Designing a minibinder for a bacteriophage head-tail adaptor

This site on a bacteriophage head-tail adaptor from Eubacteriales poses a problem of mixed chemistry. Greasy side chains from helices, strands and loops lie among lysines, a histidine and polar backbone groups. A binder has to cover the hydrophobic surface without stranding polar atoms away from water or a partner.

Target sequence: MINKEKIKAKVKKAIKKLPSQAVVKRAYTNDFGEKSDLLELVCELEGLYHESNNQYSQNITLQNKAEVIKGKNIYFLIAYDETAKLIQKDDYIYINGYKYQIKDLGNVNKMDIYMDMRLQEVSYNE

Starting minibinder, 63 residues: SMSPEQLRRLSILAEVRLIVLEVRLEAGGRLSEEDWRFVRAAYRLFPRELAELFREIYRKANQ

Here is the predicted structure of the unmutated complex.
């Protein structure tokens, strides 16, 4: 029988070989449909930052091929745990002093083992 | 050519994907032709680093 918690632990152990710390924040909309300039903390977590901009690494990527975008692709791989469940598309994520927006959650086949989130770099002041 | 850091990242990505494939086989599933192409590519790059996962995948696929 498959023990998802044991599998998630193996994924976390793999990530710990080269981890990055990340902070996830969310912009909330007021009662009038206007986005707040203030971002509220969603969670803090650990993952693997990686980029894919050559054909060889694309053959090994965990990403759904239908969503591969030409050019530089930025990803953040995390184990799917209680913290990961809080994250939503369009949340902002800060990694190593850079700000990104989450464009895809990357929960492969909805197995709930890991998320390989596709990120888009955001100009600062956003 | 890849830097040492890029290779480390790639090996971790391969490790995670191999873990998922092992889970599929443990559950009685089968690997697709695309899955096998990935397994072979990962083996060429990281035969020693991921040796245990390769052994488990081959064993479970042949049982």
């Amino acid at each position: 029988m498959i023990n998802k918690e044991k599998i998630k632990a193996k994924v976390k152990k793999a990530i710990k070989k080269l981890p990055s710390q990340a902070v996830v924040k969310r912009a909330y909309t007021n009662d009038f449909g206007e986005k707040s300039d203030l971002l509220e903390l969603v969670c803090e977590l650990e993952g693997l930052y990686h980029e894919s901009n050559n054909q060889y690494s694309q053959n090994i990527t965990l990403q759904n091929k239908a969503e591969v975008i030409k050019g530089k692709n930025i990803y953040f791989l995390i184990a799917y745990d209680e913290t990961a469940k809080l994250i939503q598309k369009d949340d902002y994520i800060y990694i190593n002093g850079y700000k990104y927006q989450i464009k895809d959650l990357g929960n492969v086949n909805k197995m709930d083992i890991y998320m390989d989130m596709r990120l888009q770099e955001v100009s600062y002041n956003e | 050519s890849m830097s040492p850091e890029q290779l480390r990242r790639l090996s971790i990505l391969a490790e995670v994907r191999l873990i998922v494939l092992e889970v599929r086989l443990e559950a009685g599933g089968r690997l697709s032709e695309e899955d096998w192409r990935f397994v072979r590519a990962a083996y060429r790059l990281f035969p020693r680093e991921l040796a245990e996962l390769f052994r488990e995948i081959y064993r479970k696929a042949n049982q």

The candidates form a ranked series, each built on and compared with the best design so far, the incumbent. All structures and binding changes come from a model's predictions, not from measurements.

1. Problem: What does R9F do in the binder's first helix? Solution: It brings a large predicted loss. Arg9 hydrogen-bonds to the backbone of target Tyr49 and rests against His50, whereas Phe9 lies against target Leu18 and Leu48 in a shifted pose. A phenyl ring cannot donate that hydrogen bond, and the new hydrophobic contacts apparently fail to compensate.

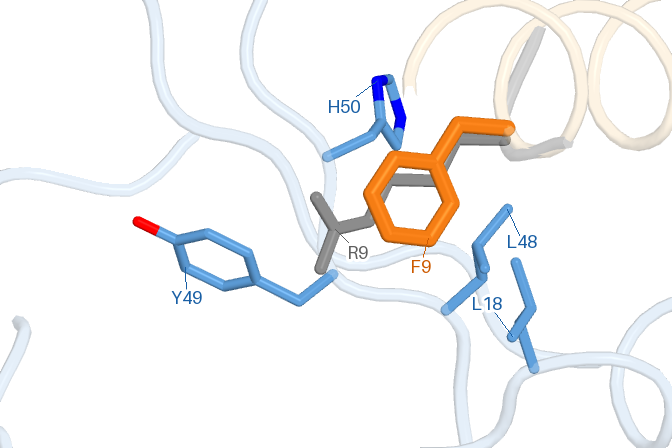
R9F, with the old side chain in gray, the new one in orange, and target Leu18, Leu48, Tyr49 and His50 in blue. Here and below, any dashes link polar atoms that lie close in one sampled model; some don't hold up in repeat predictions, and the text doesn't count them.

2. Problem: How does N62Q fare in the binder's third helix? Solution: Predicted affinity is essentially unchanged. Neither amide makes a lasting contact with the target, which probably explains why the extra length matters so little. Asn62 stays.

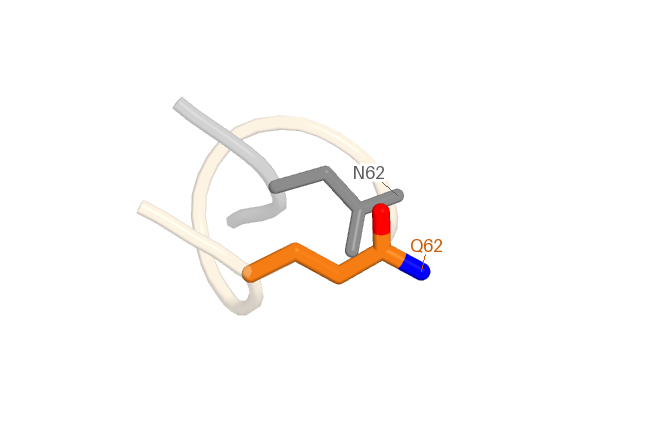
N62Q, with no target residue near enough to draw.

3. Problem: What follows from F38Y in the binder's second helix? Solution: The mutation is predicted to be tolerated, without benefit. Either ring sits against target Ile60. Binder Arg9 loses its packing with target His50, and binder Leu13 with target Leu48, at no evident cost. Phe38 stays.

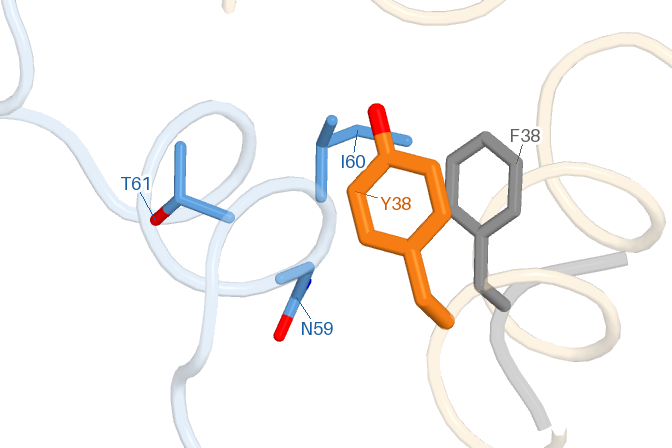
F38Y beside target Asn59, Ile60 and Thr61.

4. Problem: What happens with E15P in the first helix? Solution: Predicted affinity decreases sharply. Glu15 touches target Ala14 and forms a salt bridge with Lys17, while the proline candidate cannot be placed reliably on the target. Proline removes the charge and tends to disrupt helices, and either effect could contribute.

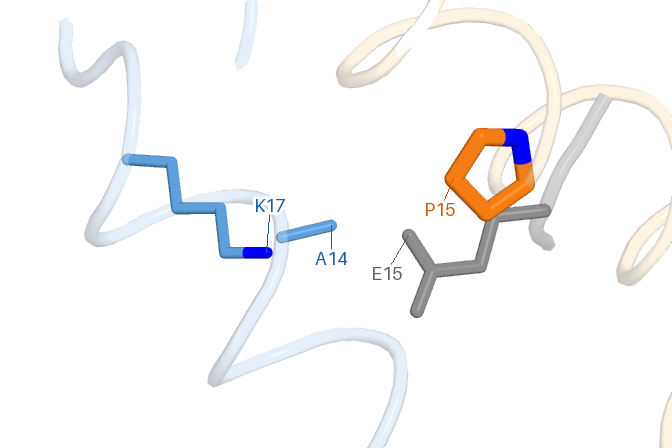
E15P with target Ala14 and Lys17.

5. Problem: Does A14I, also in the first helix, alter binding? Solution: The prediction stays about level. Binder Ala14 only grazes target Ile60, and isoleucine makes fuller contact with it. A salt bridge also appears between binder Glu22 and target Lys10. These additions bring no clear advantage, so the starting design remains the incumbent.

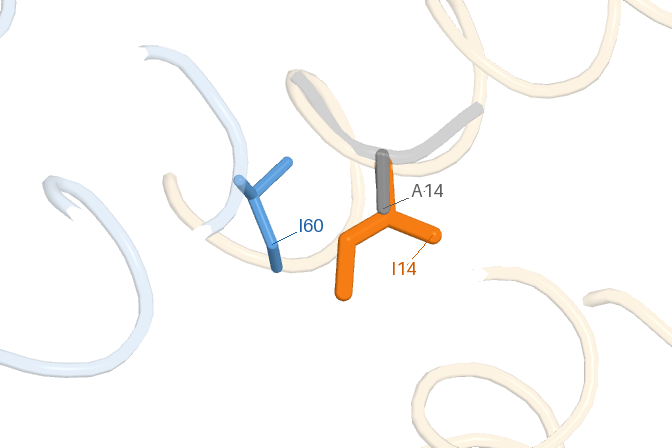
A14I next to target Ile60.

6. Problem: What comes of L13A in the first helix? Solution: It gives a predicted gain and becomes the incumbent. Leu13 contacts target Leu48 and His50, while Ala13 keeps only His50. The pose shifts, and binder Leu10 leaves target Tyr56. Lost contacts do not explain a gain, but leucine's particular shape may hinder the helix from settling here.

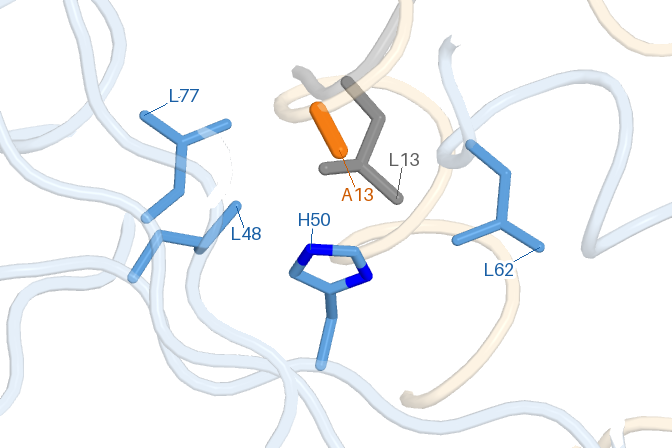
L13A among target Leu48, His50, Leu62 and Leu77.

7. Problem: How does M2Y, in the binder's opening loop, compare with the new incumbent? Solution: It is predicted to be damaging. Met2 brushes target Glu51, Ser52, Asn54 and Ser57, and tyrosine is similarly loose beside Glu51, Ser52 and Asn53. Binder Arg17 gains packing with target Leu62. The contacts leave the loss unexplained.

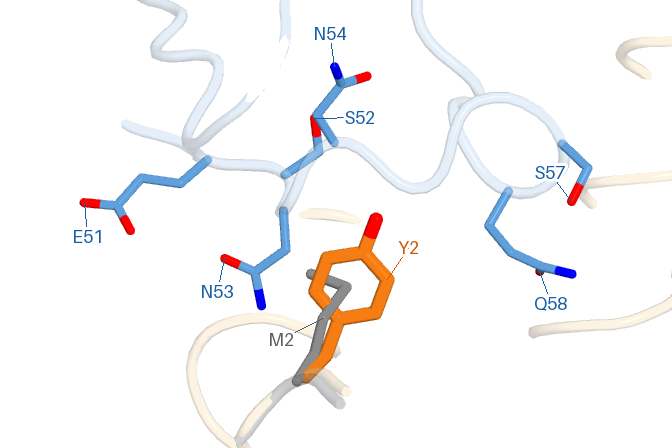
M2Y near target Glu51, Ser52, Asn53, Asn54 and Ser57.

8. Problem: What is the effect of R17M in the first helix? Solution: Predicted affinity holds steady. In the incumbent, Arg17 hydrogen-bonds to the backbone of target Leu62, whereas methionine leans on target Tyr114. Hydrophobic contact from a flexible chain may offset the missing bond. Arg17 is retained.

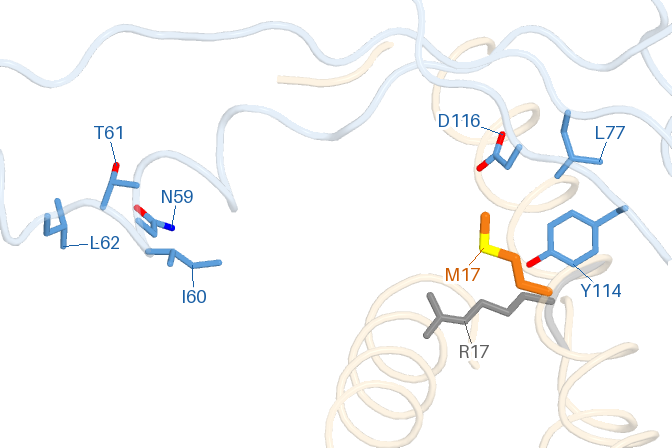
R17M with target Thr61, Leu62, Leu77 and Tyr114.

9. Problem: Where does A13F, in the first helix, leave the design? Solution: It is predicted to be tolerated, with no gain over Ala13, which stays. The ring keeps target His50 and reaches Ile60, Thr61, Leu77 and Asp116. Binder Met2 and Leu10 pick up target Ser57, while binder Arg37 comes close to the like-charged target Lys65, perhaps offsetting the added packing. Since phenylalanine fits, size alone is unlikely to explain leucine's poorer showing.

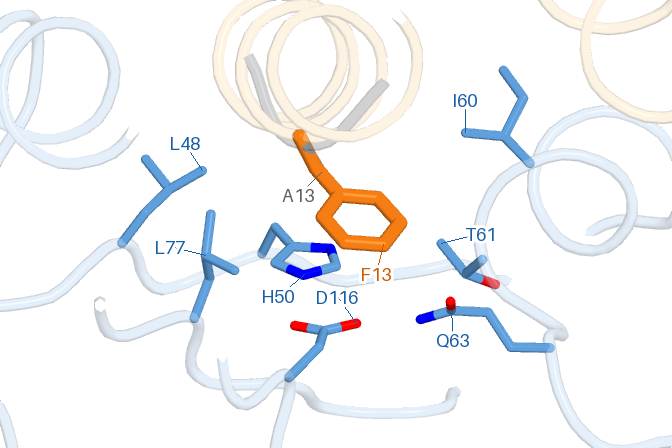
A13F among target His50, Ile60, Thr61, Leu77 and Asp116.

10. Problem: Does the charge reversal E34R matter in the second helix? Solution: It is neutral in the prediction and is not kept. Glu34 skims target Gln63 and Lys65, and arginine skims Asn64 and Lys65. The position seems too peripheral for its charge to count for much.

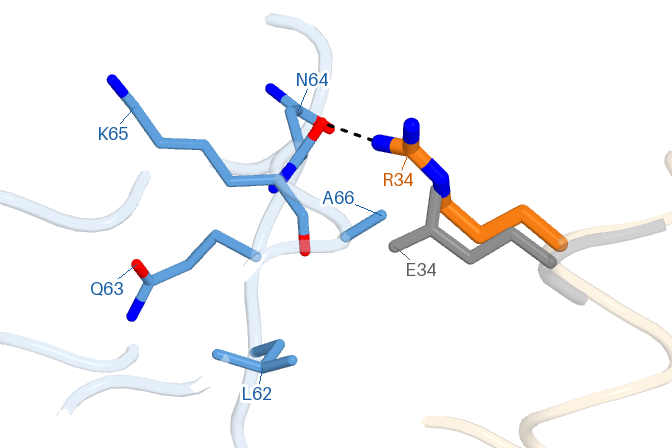
E34R beside target Gln63, Asn64 and Lys65.

11. Problem: What does R17L do in the first helix? Solution: Predicted affinity decreases. Leucine trades the hydrogen bond to the target's Leu62 backbone for contact with Tyr114. Target Leu18 gains binder Arg9 but loses binder Ile12, and binder Phe38 meets target Gln63. Methionine makes the same trade at position 17 without penalty, so leucine's shorter, branched shape may be the difficulty.

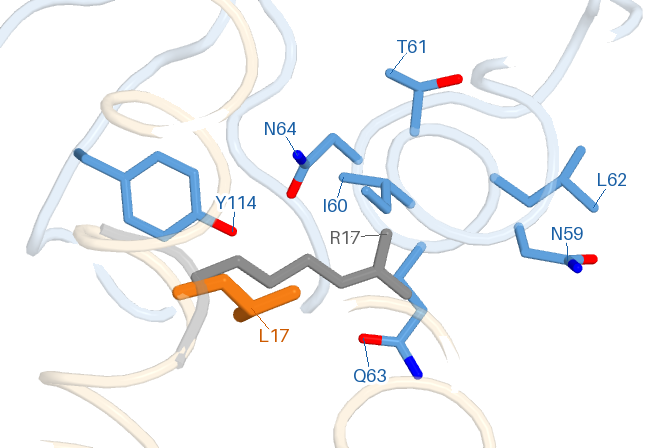
R17L with target Thr61, Leu62, Gln63 and Tyr114.

12. Problem: How does E26L fare near the end of the first helix? Solution: The result is a predicted loss. Glu26 has no stable partner on the target in the incumbent, while leucine reaches target Met111 and the pose shifts. Binder Arg8 exchanges packing with target Leu18 for a hydrogen bond to the Lys17 backbone, and binder Val16 gains target Leu48. Binder Arg9 moves from target Leu48 to Leu18 and loses its bond to the Tyr49 backbone, which may outweigh the additions.

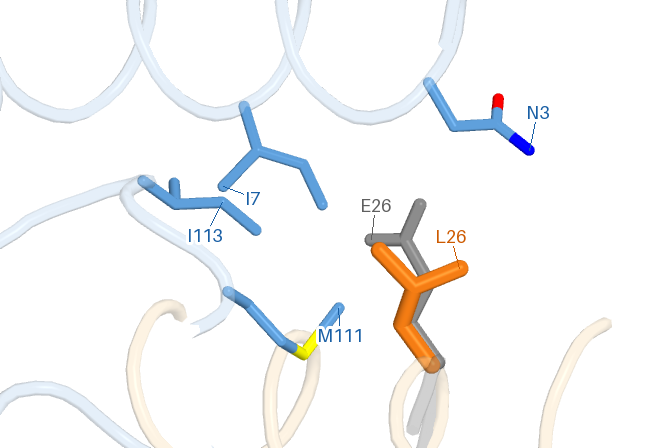
E26L near target Asn3, Ile7, Met111 and Ile113, with the old binder overlaid on the new pose.

13. Problem: What follows from E15D in the first helix? Solution: This mutation is predicted to be damaging. Aspartate preserves the salt bridge with target Lys17 but gives up glutamate's contact with target Ala14. Charge alone seems insufficient, and glutamate's extra methylene may supply both packing and a more comfortable reach.

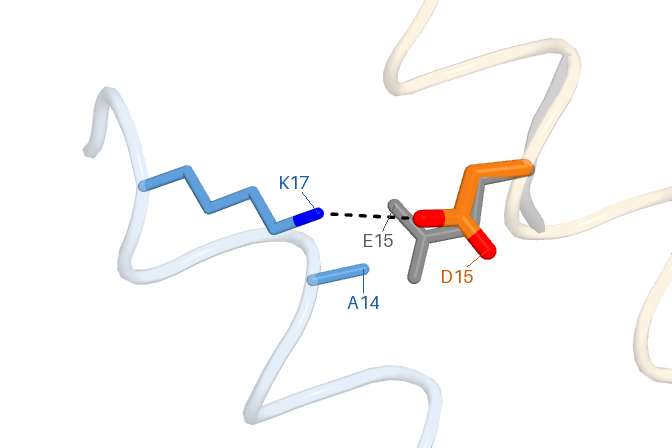
E15D with target Ala14 and Lys17.

14. Problem: What happens with L45Y in the second helix? Solution: There is little predicted change. Leu45 rests on target Tyr56, while tyrosine rests on Ile60 instead. Swapping one loop partner for another appears to be an even exchange, and Leu45 stays.

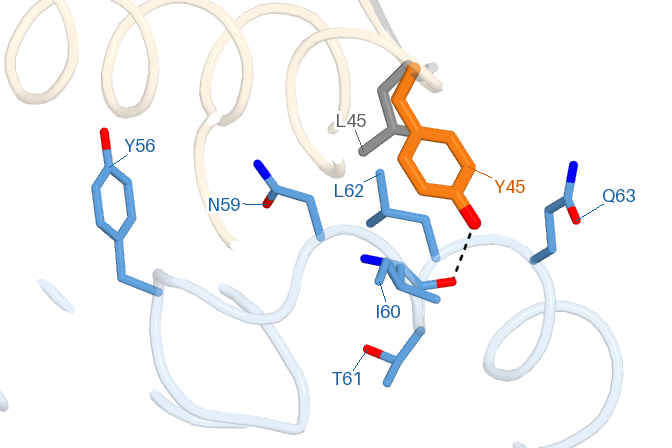
L45Y beside target Tyr56, Asn59 and Ile60.

15. Problem: What is the effect of V23A in the first helix? Solution: Predicted affinity increases, and the mutation joins L13A in the incumbent. Alanine keeps valine's contact with target Ile7, and binder Ala27, a turn farther along, now meets target Ile2. The smaller side chain may let this end of the helix sit closer, and alanine also generally suits helices better than valine.

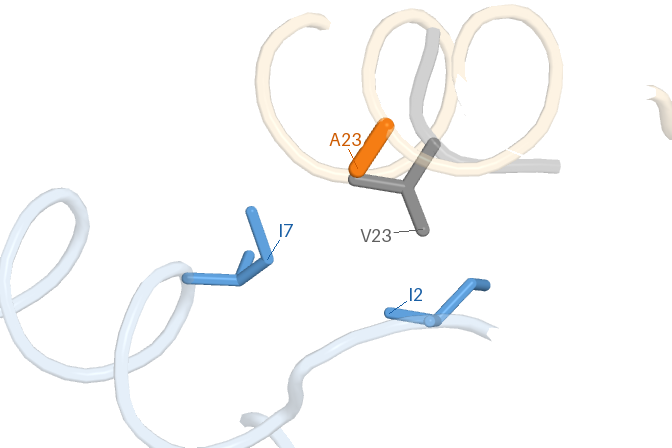
V23A with target Ile2 and Ile7.

16. Problem: Does S1T, at the binder's amino terminus, make a difference? Solution: Predicted binding is much the same. Serine lightly touches target Tyr56, and threonine is just as tentative beside Asn53. Binder Arg17 gains packing with target Leu62, to no clear effect. Ser1 remains.

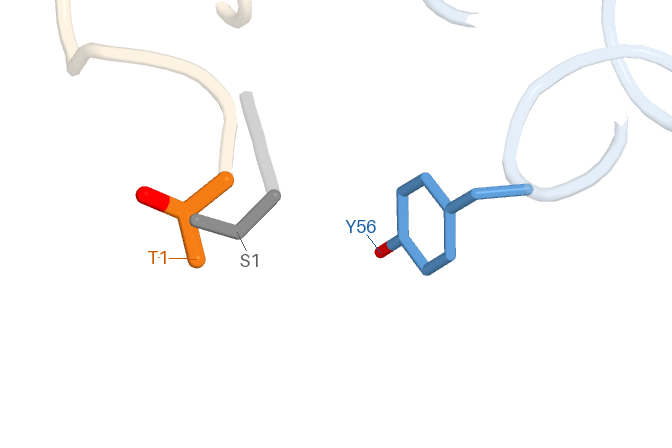
S1T near target Tyr56.

17. Problem: What comes of I12V in the first helix? Solution: It is predicted to be tolerated but does not displace the incumbent. Valine keeps isoleucine's contacts with target Ala14, Lys17 and Leu48 while losing Leu18. Binder Arg8 also leaves target Leu18, but binder Arg9 gains a hydrogen bond to that residue's backbone, possibly compensating.

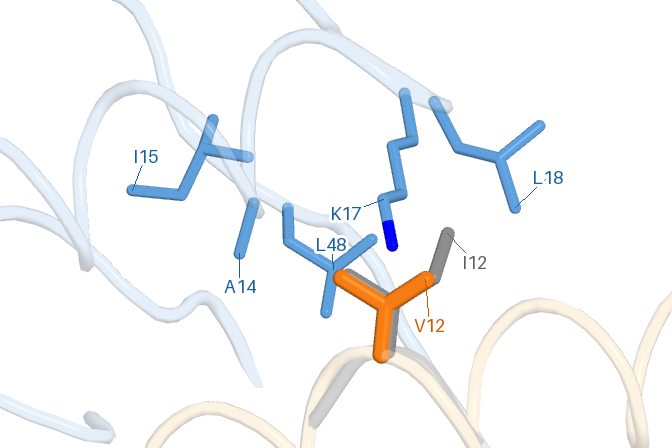
I12V among target Ala14, Ile15, Lys17, Leu18 and Leu48.

The best design overall is L13A/V23A, with a large predicted gain over the start and a confidently modelled interface.

Final sequence: SMSPEQLRRLSIAAEVRLIVLEARLEAGGRLSEEDWRFVRAAYRLFPRELAELFREIYRKANQ

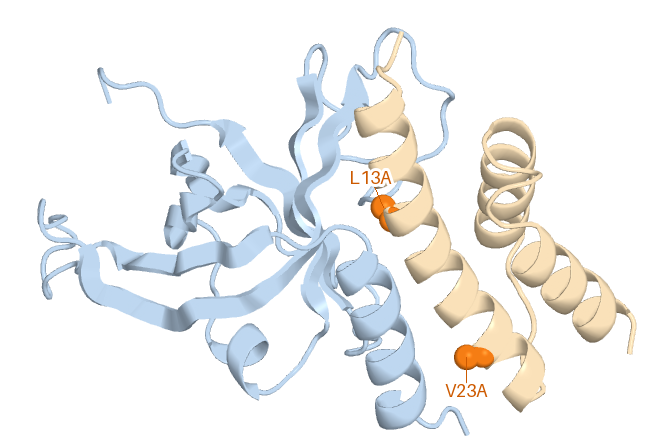
The final complex, with the target in pale blue, the binder in pale orange and the L13A/V23A side chains as orange spheres.

The predictions favor a binder whose first helix carries most of the interface on a hydrophobic face. Binder Ile12 covers target Ala14, Lys17, Leu18 and Leu48, and valine is an acceptable substitute. Binder Val16 meets target Val11, Leu77 and Tyr114, binder Ile19 lies along target Lys10, and binder Val20 meets target Met111, Ile113 and Tyr114, although no candidate varies these positions. From the second helix, Phe38 and Leu45 cover target Ile60, and each tolerates tyrosine.

Alanine is favored over valine at binder position 23, against target Ile7, and over leucine at position 13, against target His50, where phenylalanine does about as well. Among the polar positions, the predictions favor Arg9 for its bond to the target's Tyr49 backbone and Glu15 for pairing with target Lys17. Binder position 17 does best with a long, flexible side chain, either arginine or methionine.

The substitutions to avoid in the binder are phenylalanine at 9, proline or aspartate at 15, leucine at 17 or 26, and tyrosine at 2. Extra contact is no guarantee of a predicted gain on this target, which seems to reward a well-seated first helix with its Arg9 and Glu15 interactions intact.